# Nanobody design against RecX

Target, the regulatory protein RecX from Gammaproteobacteria: MLELPENYKAIKEACLQYLIRREHSQQELLQKVSAKGFIKQDIIYVIAELIEQGLQSDARFAESYARSRVHKGFGPLRIQAELQQRGVSDCQFNSAVEDIAGSWQALLEQVYSKKYGNEAALDIKEKLKRSRFLQQRGFPNDMVHQLFKQRSL

Starting nanobody, numbered sequentially along the chain: QVQLQESGGGTVQPGGSLKLSCSAAPETDITKYFFGWFRQAPGQEREFVAGIRPSDGSTYYADSVKGRFTISRDNAMNAVYLQMNSVKAEDTAVYYCAAFEIGSSSPGGEREWYWGQGTQVTVSS

In silico complex, binder last:
């Protein structure tokens, strides 16, 4: 379609009001601007233009979202799932953990030490309980297993 | 990192006109930025007034100023302007020029705005 959507200017300005404050995913913008009564096909047209102009980026949104979650101690599986719920499935975010903790394994070490300290030797019941907590935080089972092995748990 | 200088503020009668200017330092490539005019009245939060993308001239306006204010650019002069027409008492505020680099953001995803010092606009009879 070469013609501008009806309400093109109003949609563009509504999107901008969100984007001048922070990064948003395409899905976030679509949902928020749809709630104002504009039709989705017109909003999608405007979002495509904003992407071309560099004002919207799912990649930048994913990076910023991941940084916030890493600071709160969440692992890669949970961050990936939360990004997918927000419409972002193909964006890398490992730089977030590299900048903040160095690696996902280092972050896992920090989360574990903060929650449980450096207690040695656990019975199987406590080990399973701690494993469930770390997996709910979004750390893969093999990383949790490696953590327990390295700490002689 | 971007240095911005506003000028053109002053006192104007209701219904009158005023033109604000925002100059970027010569070393700044304004086509890499989104520029905005914001305003802040006493006791109020700073609010967005108008924006422009200098690379392609795309413009954006708050509802409160549509049809009365025009934002423009002069890439050769490294400047952005706000033409204020049909001004009202409620337009009285300190007006700030601001810019953020397209393609970057602060940690947490917030826009990293670089602000001018502000210029006072007073609408009085």
């Amino acid at each position: 379609m070469l013609e501008l959507p009806e309400n093109y200017k109003a949609i563009k300005e509504a999107c901008l009001q969100y984007l001048i404050r922070r990064e948003h995913s395409q899905q976030e913008l679509l949902q928020k601007v749809s709630a104002k009564g504009f039709i989705k096909q017109d909003i999608i047209y405007v979002i495509a233009e904003l992407i071309e102009q560099g004002l919207q980026s799912d990649a930048r949104f994913a990076e910023s979202y991941a940084r916030s979650r890493v600071h709160k101690g969440f692992g890669p599986l949970r961050i990936q799932a939360e990004l997918q719920q927000r419409g972002v499935s193909d964006c890398q975010f490992n730089s977030a953990v590299e900048d903040i903790a160095g690696s996902w394994q280092a972050l896992l070490e920090q989360v574990y030490s903060k929650k449980y300290g450096n207690e040695a030797a656990l019975d199987i019941k406590e080990k399973l309980k701690r494993s469930r907590f770390l997996q709910q935080r979004g750390f893969p089972n093999d990383m949790v297993h490696q953590l327990f092995k390295q700490r002689s748990l | 990192q971007v240095q911005l200088q506003e000028s053109g503020g002053g006192t104007v009668q209701p219904g009158g006109s005023l033109k604000l200017s925002c100059s970027a330092a010569p070393e700044t490539d304004i086509t890499k930025y989104f520029f905005g005019w914001f305003r802040q009245a006493p006791g109020q939060e700073r609010e967005f007034v108008a924006g422009i993308r200098p690379s392609d001239g795309s413009t954006y306006y708050a509802d409160s100023v549509k049809g009365r204010f025009t934002i423009s650019r002069d890439n050769a002069m490294n400047a952005v302007y706000l033409q204020m027409n049909s001004v009202k008492a409620e337009d009285t505020a300190v007006y700030y020029c601001a810019a953020f680099e397209i393609g970057s953001s602060s940690p947490g995803g917030e826009r990293e705005w670089y602000w001018g010092q502000g210029t006072q606009v007073t609408v009085s009879s």

All structures and binding effects described here came from computational prediction, not from experiments.

## Round 1

Two binder mutations were made together, tyrosine 60 to serine in CDR2 and arginine 111 to glutamate in CDR3. Computed binding fell sharply from that of the starting design, the initial running best.

Tyr60 had rested against the target's Lys12, Glu13 and Leu16 and hydrogen-bonded to its Gln53. Arg111 had formed a salt bridge with target Glu23 and hydrogen bonds to the backbone of Leu19, Arg21 and Leu55. The variant could not be placed reliably. Glutamate would probably repel Glu23, but the two mutations' effects could not be separated.

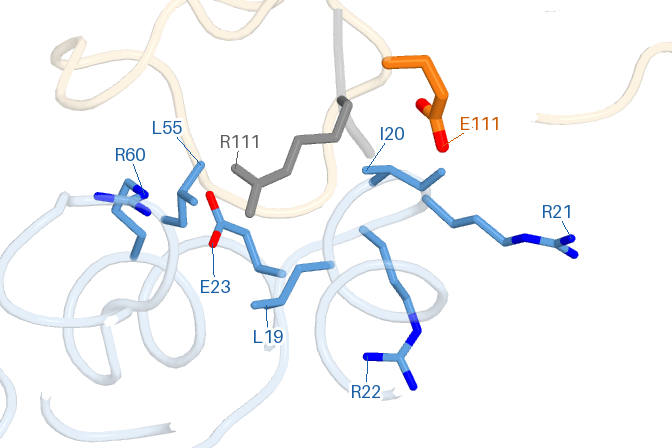
Arginine 111 to glutamate, overlaid on the earlier pose near target Leu19, Arg21, Glu23 and Leu55, with the old side chain gray, the new one orange and target residues blue. Here and below, any dashes link polar atoms that lie close in one sampled model; the description keeps to bonds found in a majority of the models.

## Round 2

Changing serine 58 to lysine in CDR2 and isoleucine 102 to proline in CDR3 sent computed binding far down.

Ser58 had hydrogen-bonded to target Gln53, while Ile102 lay against target Gly54 and Leu55. Lysine adds length and charge, and proline restricts the backbone, so either could have left the binding geometry uncertain.

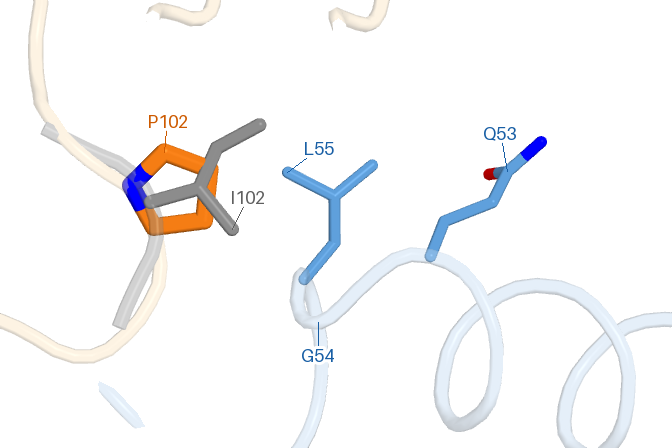
Isoleucine 102 to proline, overlaid on the earlier pose beside target Gln53, Gly54 and Leu55.

## Round 3

With tyrosine 60 to glycine as the only mutation, computed binding dropped steeply.

No dependable pose emerged. Glycine has no side chain to cover the target helix at Glu13 and Leu16, which suggested that this position needed some nonpolar bulk.

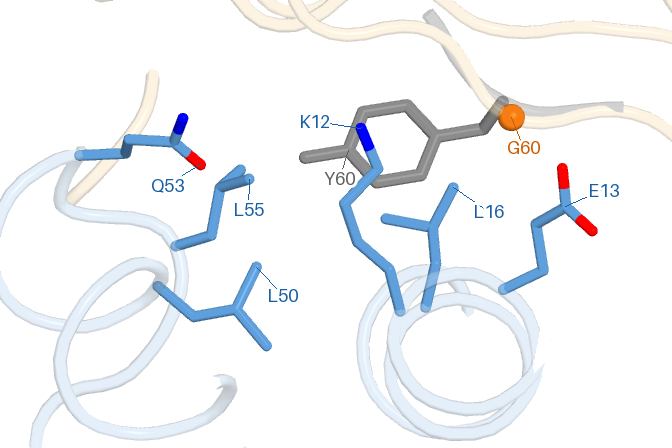
Tyrosine 60 to glycine, overlaid on the earlier pose near target Lys12, Glu13, Leu16 and Gln53.

## Round 4

CDR3 received phenylalanine 100 to isoleucine and glycine 103 to aspartate. Computed binding went down a long way.

Phe100 had leaned on target Leu55, and Gly103 had only grazed target Gly54 and Arg60. The new arrangement was unresolved. Isoleucine may have lacked the ring's reach, or aspartate may have strained a loop that relied on glycine's flexibility.

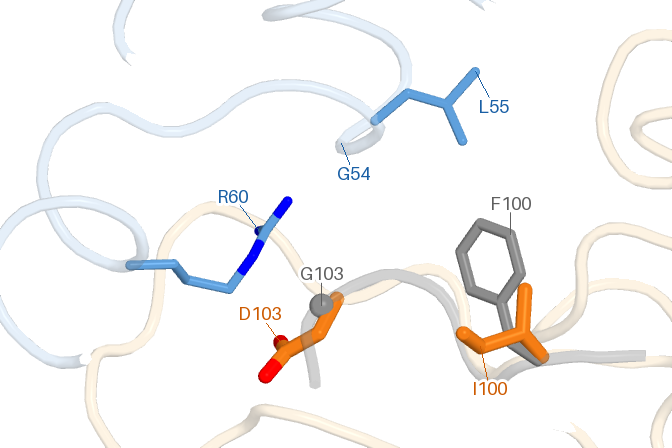
Phenylalanine 100 to isoleucine and glycine 103 to aspartate, overlaid on the earlier pose by target Gly54, Leu55 and Arg60.

## Round 5

The mutation serine 58 to arginine caused a large fall in computed binding.

Serine's short hydroxyl group had reached target Gln53, whereas arginine gave no trustworthy pose. A long, positive side chain may have been hard to accommodate near the target's Lys12, which would also fit the lysine result in round 2.

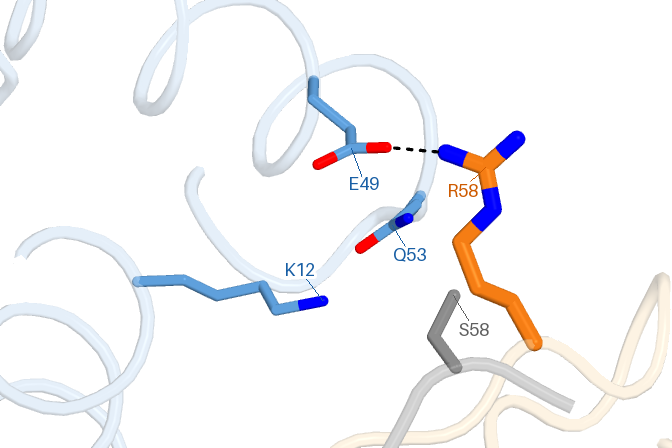
Serine 58 to arginine, with target Lys12, Glu49 and Gln53.

## Round 6

In CDR3, serine 105 to glycine took computed binding well below the running best.

Ser105 had touched and hydrogen-bonded to target Glu23. Glycine cannot make that side-chain bond, but it also loosens the backbone. With the pose undetermined, a change in loop shape was a possible cause too.

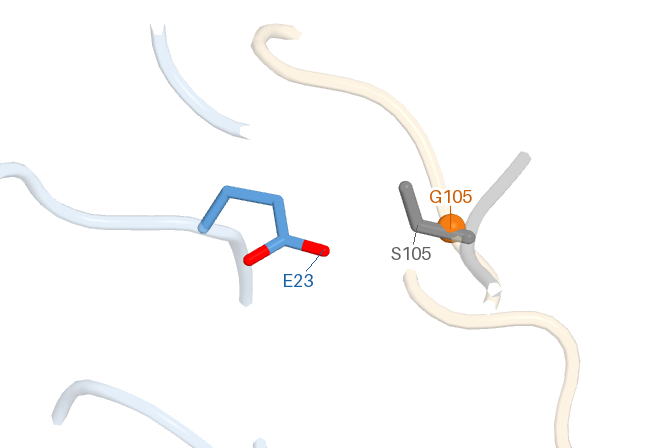
Serine 105 to glycine, overlaid on the earlier pose next to target Glu23.

## Round 7

Computed binding went down with serine 105 to asparagine, though less than with glycine.

Asparagine could in principle donate a hydrogen bond to target Glu23 as serine had, yet the prediction settled on no clear placement. Serine's compact shape may have suited the loop better than the larger amide.

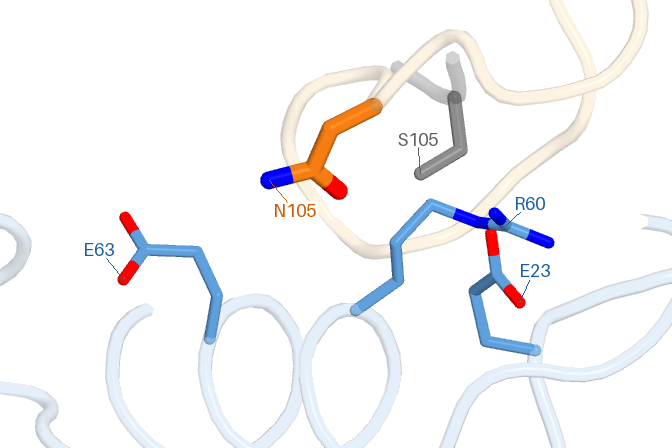
Serine 105 to asparagine, with target Glu23, Arg60 and Glu63.

## Round 8

Tyrosine 60 to phenylalanine lowered computed binding greatly.

The mutation kept the ring and removed the hydroxyl that had bonded to target Gln53. Perhaps so large a ring sat well here only with that polar anchor, but there was no reliable pose against which to check the idea.

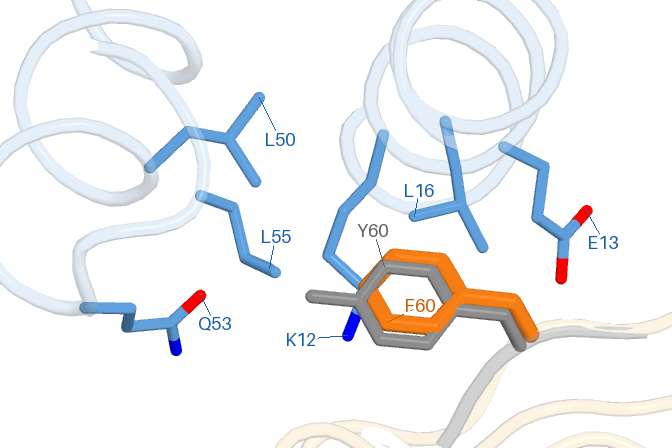
Tyrosine 60 to phenylalanine, overlaid on the earlier pose near target Lys12, Glu13, Leu16 and Gln53.

## Round 9

Isoleucine 102 to proline was tried alone, and computed binding plunged.

Proline was therefore sufficient for a loss like that of round 2, again without a clear pose. It probably distorted CDR3 or removed the nonpolar cover that isoleucine had given target Gly54 and Leu55.

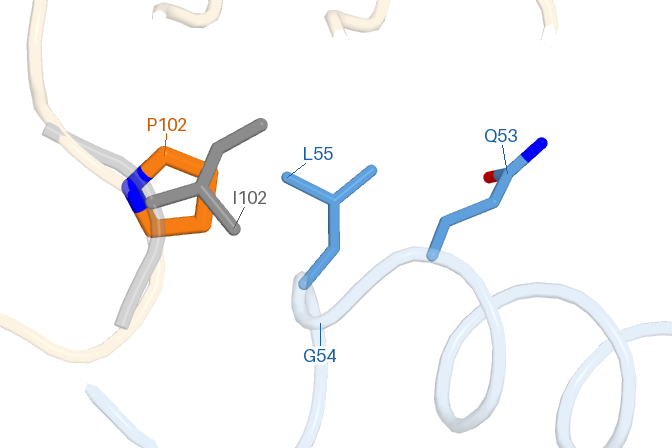
Isoleucine 102 to proline, overlaid on the earlier pose with target Gln53, Gly54 and Leu55.

## Round 10

After phenylalanine 100 to asparagine, computed binding was much lower.

The ring had met target Leu55, a nonpolar side chain that offers an amide no hydrogen bonds. The variant's position was uncertain, but this result and round 4 were both consistent with a preference for a large hydrophobic residue.

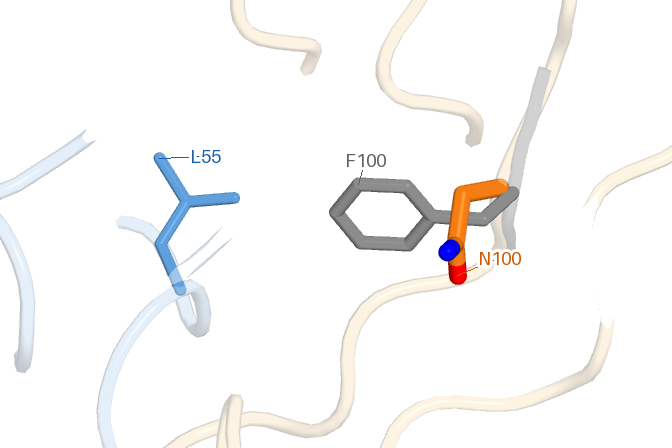
Phenylalanine 100 to asparagine, overlaid on the earlier pose beside target Leu55.

## Round 11

This round combined phenylalanine 34 to valine in CDR1 with isoleucine 102 to histidine. Computed binding went down heavily, leaving the starting design as the running best.

Phe34 had contacted target Leu16 and Leu55, and Ile102 also bordered Leu55. No credible pose was found. Shrinking one residue and making the other more polar likely weakened this hydrophobic cluster, although neither mutation was tested alone.

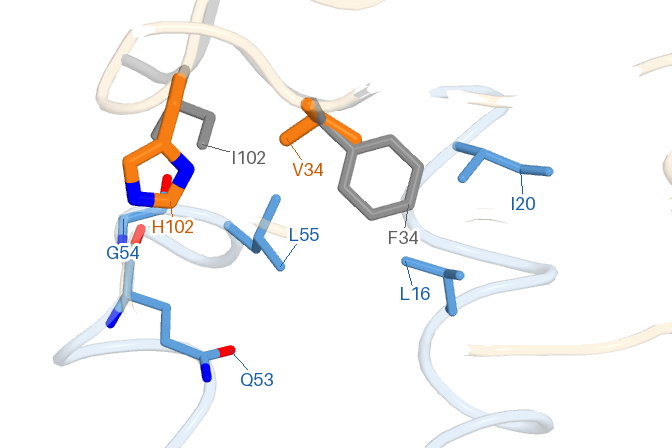
Phenylalanine 34 to valine and isoleucine 102 to histidine, overlaid on the earlier pose around target Leu16, Ile20, Gly54 and Leu55.

## Round 12

Tyrosine 60 to valine raised computed binding, and the variant became the running best.

Valine kept the contacts with target Glu13 and Leu16 and added Gln17, while giving up Lys12 and the hydrogen bond to Gln53. Target Lys12 now formed a salt bridge with the binder's Asp56 and a hydrogen bond with its Ser58. Target Ile20 gained contact with binder Phe34 and lost it with Trp113.

Tyrosine's hydrogen bond was thus dispensable. Valine plausibly covered the helix better than glycine or serine could, while leaving Lys12 more room than either aromatic ring.

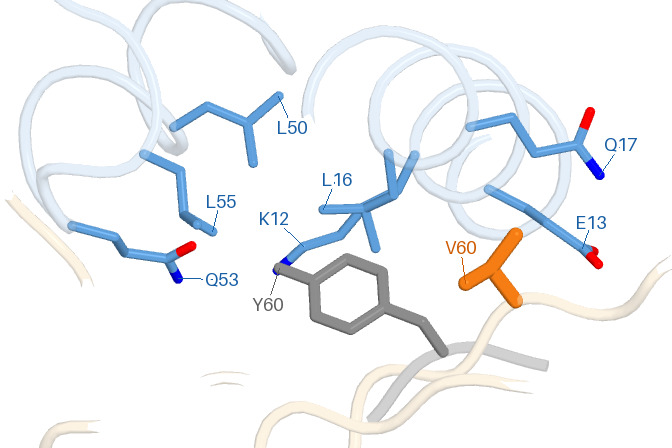
Tyrosine 60 to valine, with target Lys12, Glu13, Leu16, Gln17 and Gln53.

## Round 13

On top of Val60, CDR3 received glycine 108 to serine and glutamate 110 to aspartate. Computed binding went up, and both were carried forward.

Before and after, binder residue 108 only brushed target Ser64, and residue 110 only brushed target Arg21 and Arg22. The contacts did not explain the gain, and neither mutation could be credited alone. The binder's Ser105 even lost its contact with target Glu23, suggesting that rounds 6 and 7 reflected loop shape more than an essential hydrogen bond.

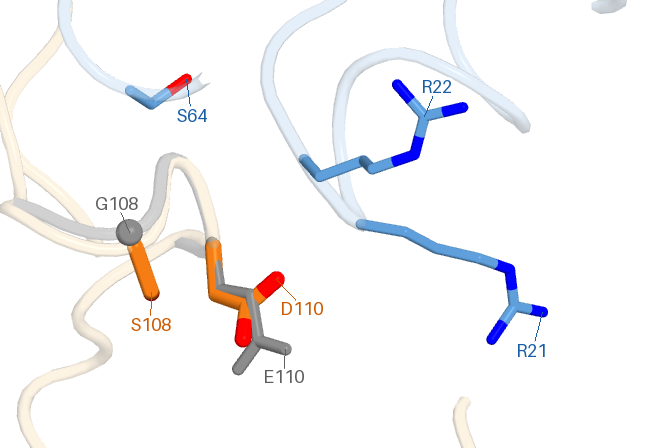
Glutamate 110 to aspartate and glycine 108 to serine, with target Arg21, Arg22 and Ser64.

## Round 14

Computed binding rose with arginine 53 to isoleucine in CDR2, giving a new running best.

The binder's Arg53 had been resting against the target's Gln53. Isoleucine instead reached target Leu16 and Leu55. The gain probably came from replacing a flexible, charged side chain with a nonpolar one that fitted against these leucines.

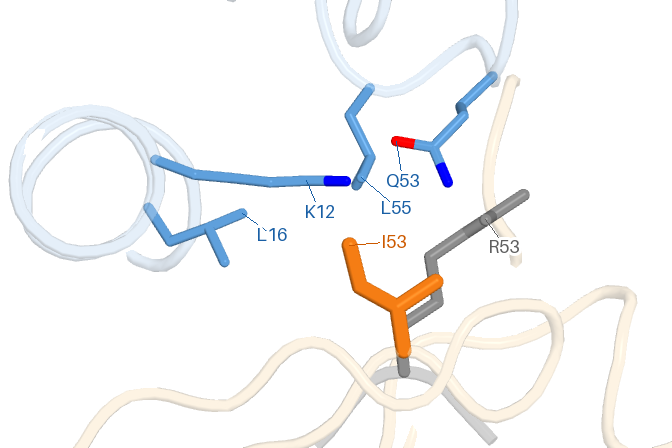
Arginine 53 to isoleucine, with target Lys12, Leu16, Gln53 and Leu55.

## Round 15

Isoleucine 53 to leucine left computed binding about level, so the running best kept isoleucine.

Leucine retained target Leu55 but no longer touched Leu16, and a backbone hydrogen bond between binder Gly103 and target Gly54 disappeared. These losses had little apparent cost, suggesting that hydrophobic character mattered more here than exact branching.

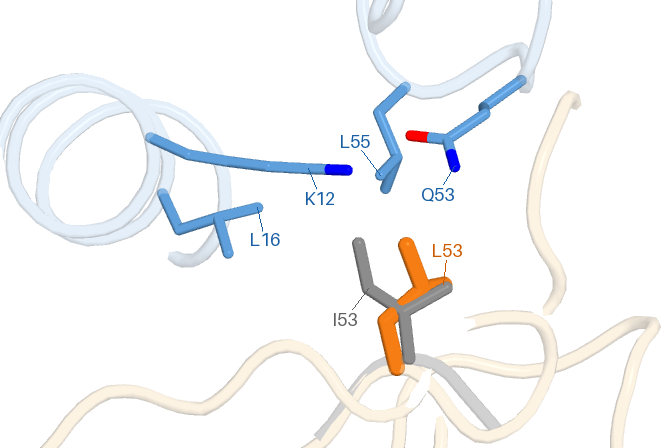
Isoleucine 53 to leucine, with target Lys12, Leu16, Gln53 and Leu55.

## Final design

The best design came from round 14 and carried Ile53, Val60, Ser108 and Asp110. Its computed binding was far above the start, and its interface was predicted with confidence.

Final sequence: QVQLQESGGGTVQPGGSLKLSCSAAPETDITKYFFGWFRQAPGQEREFVAGIIPSDGSTVYADSVKGRFTISRDNAMNAVYLQMNSVKAEDTAVYYCAAFEIGSSSPSGDREWYWGQGTQVTVSS

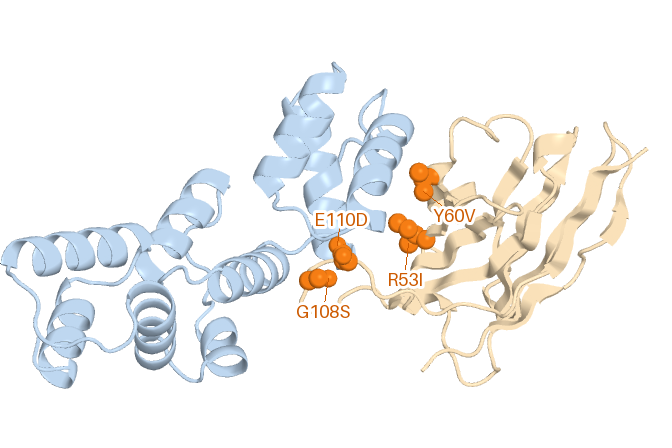
The final complex, with the target pale blue, the binder pale orange and side chains that differ from the start as orange spheres.

## What the predictions favored

The predictions favored nonpolar cover over the target's Leu16, Ile20 and Leu55. The binder supplied it with aromatic rings at Phe34, Phe48 and Phe100, isoleucine at 102, isoleucine or leucine at 53, and a compact valine at 60.

Polar contacts surrounded this patch. Target Lys12 paired with the binder's acidic Asp56 and small Ser58, and target Glu13 with binder Lys66. Binder Arg111 held target Glu23 and the nearby backbone, although it was never mutated alone. Binder Gly103 and Gly109 made backbone hydrogen bonds to target Gly54 and Glu23, respectively.

On the starting binder, the predictions disfavored arginine at 58, glycine or phenylalanine at 60, asparagine at 100, proline at 102, and glycine or asparagine at 105. Reversing the charge at 111 and shrinking Phe34 also looked best avoided, though that evidence came only from paired mutations.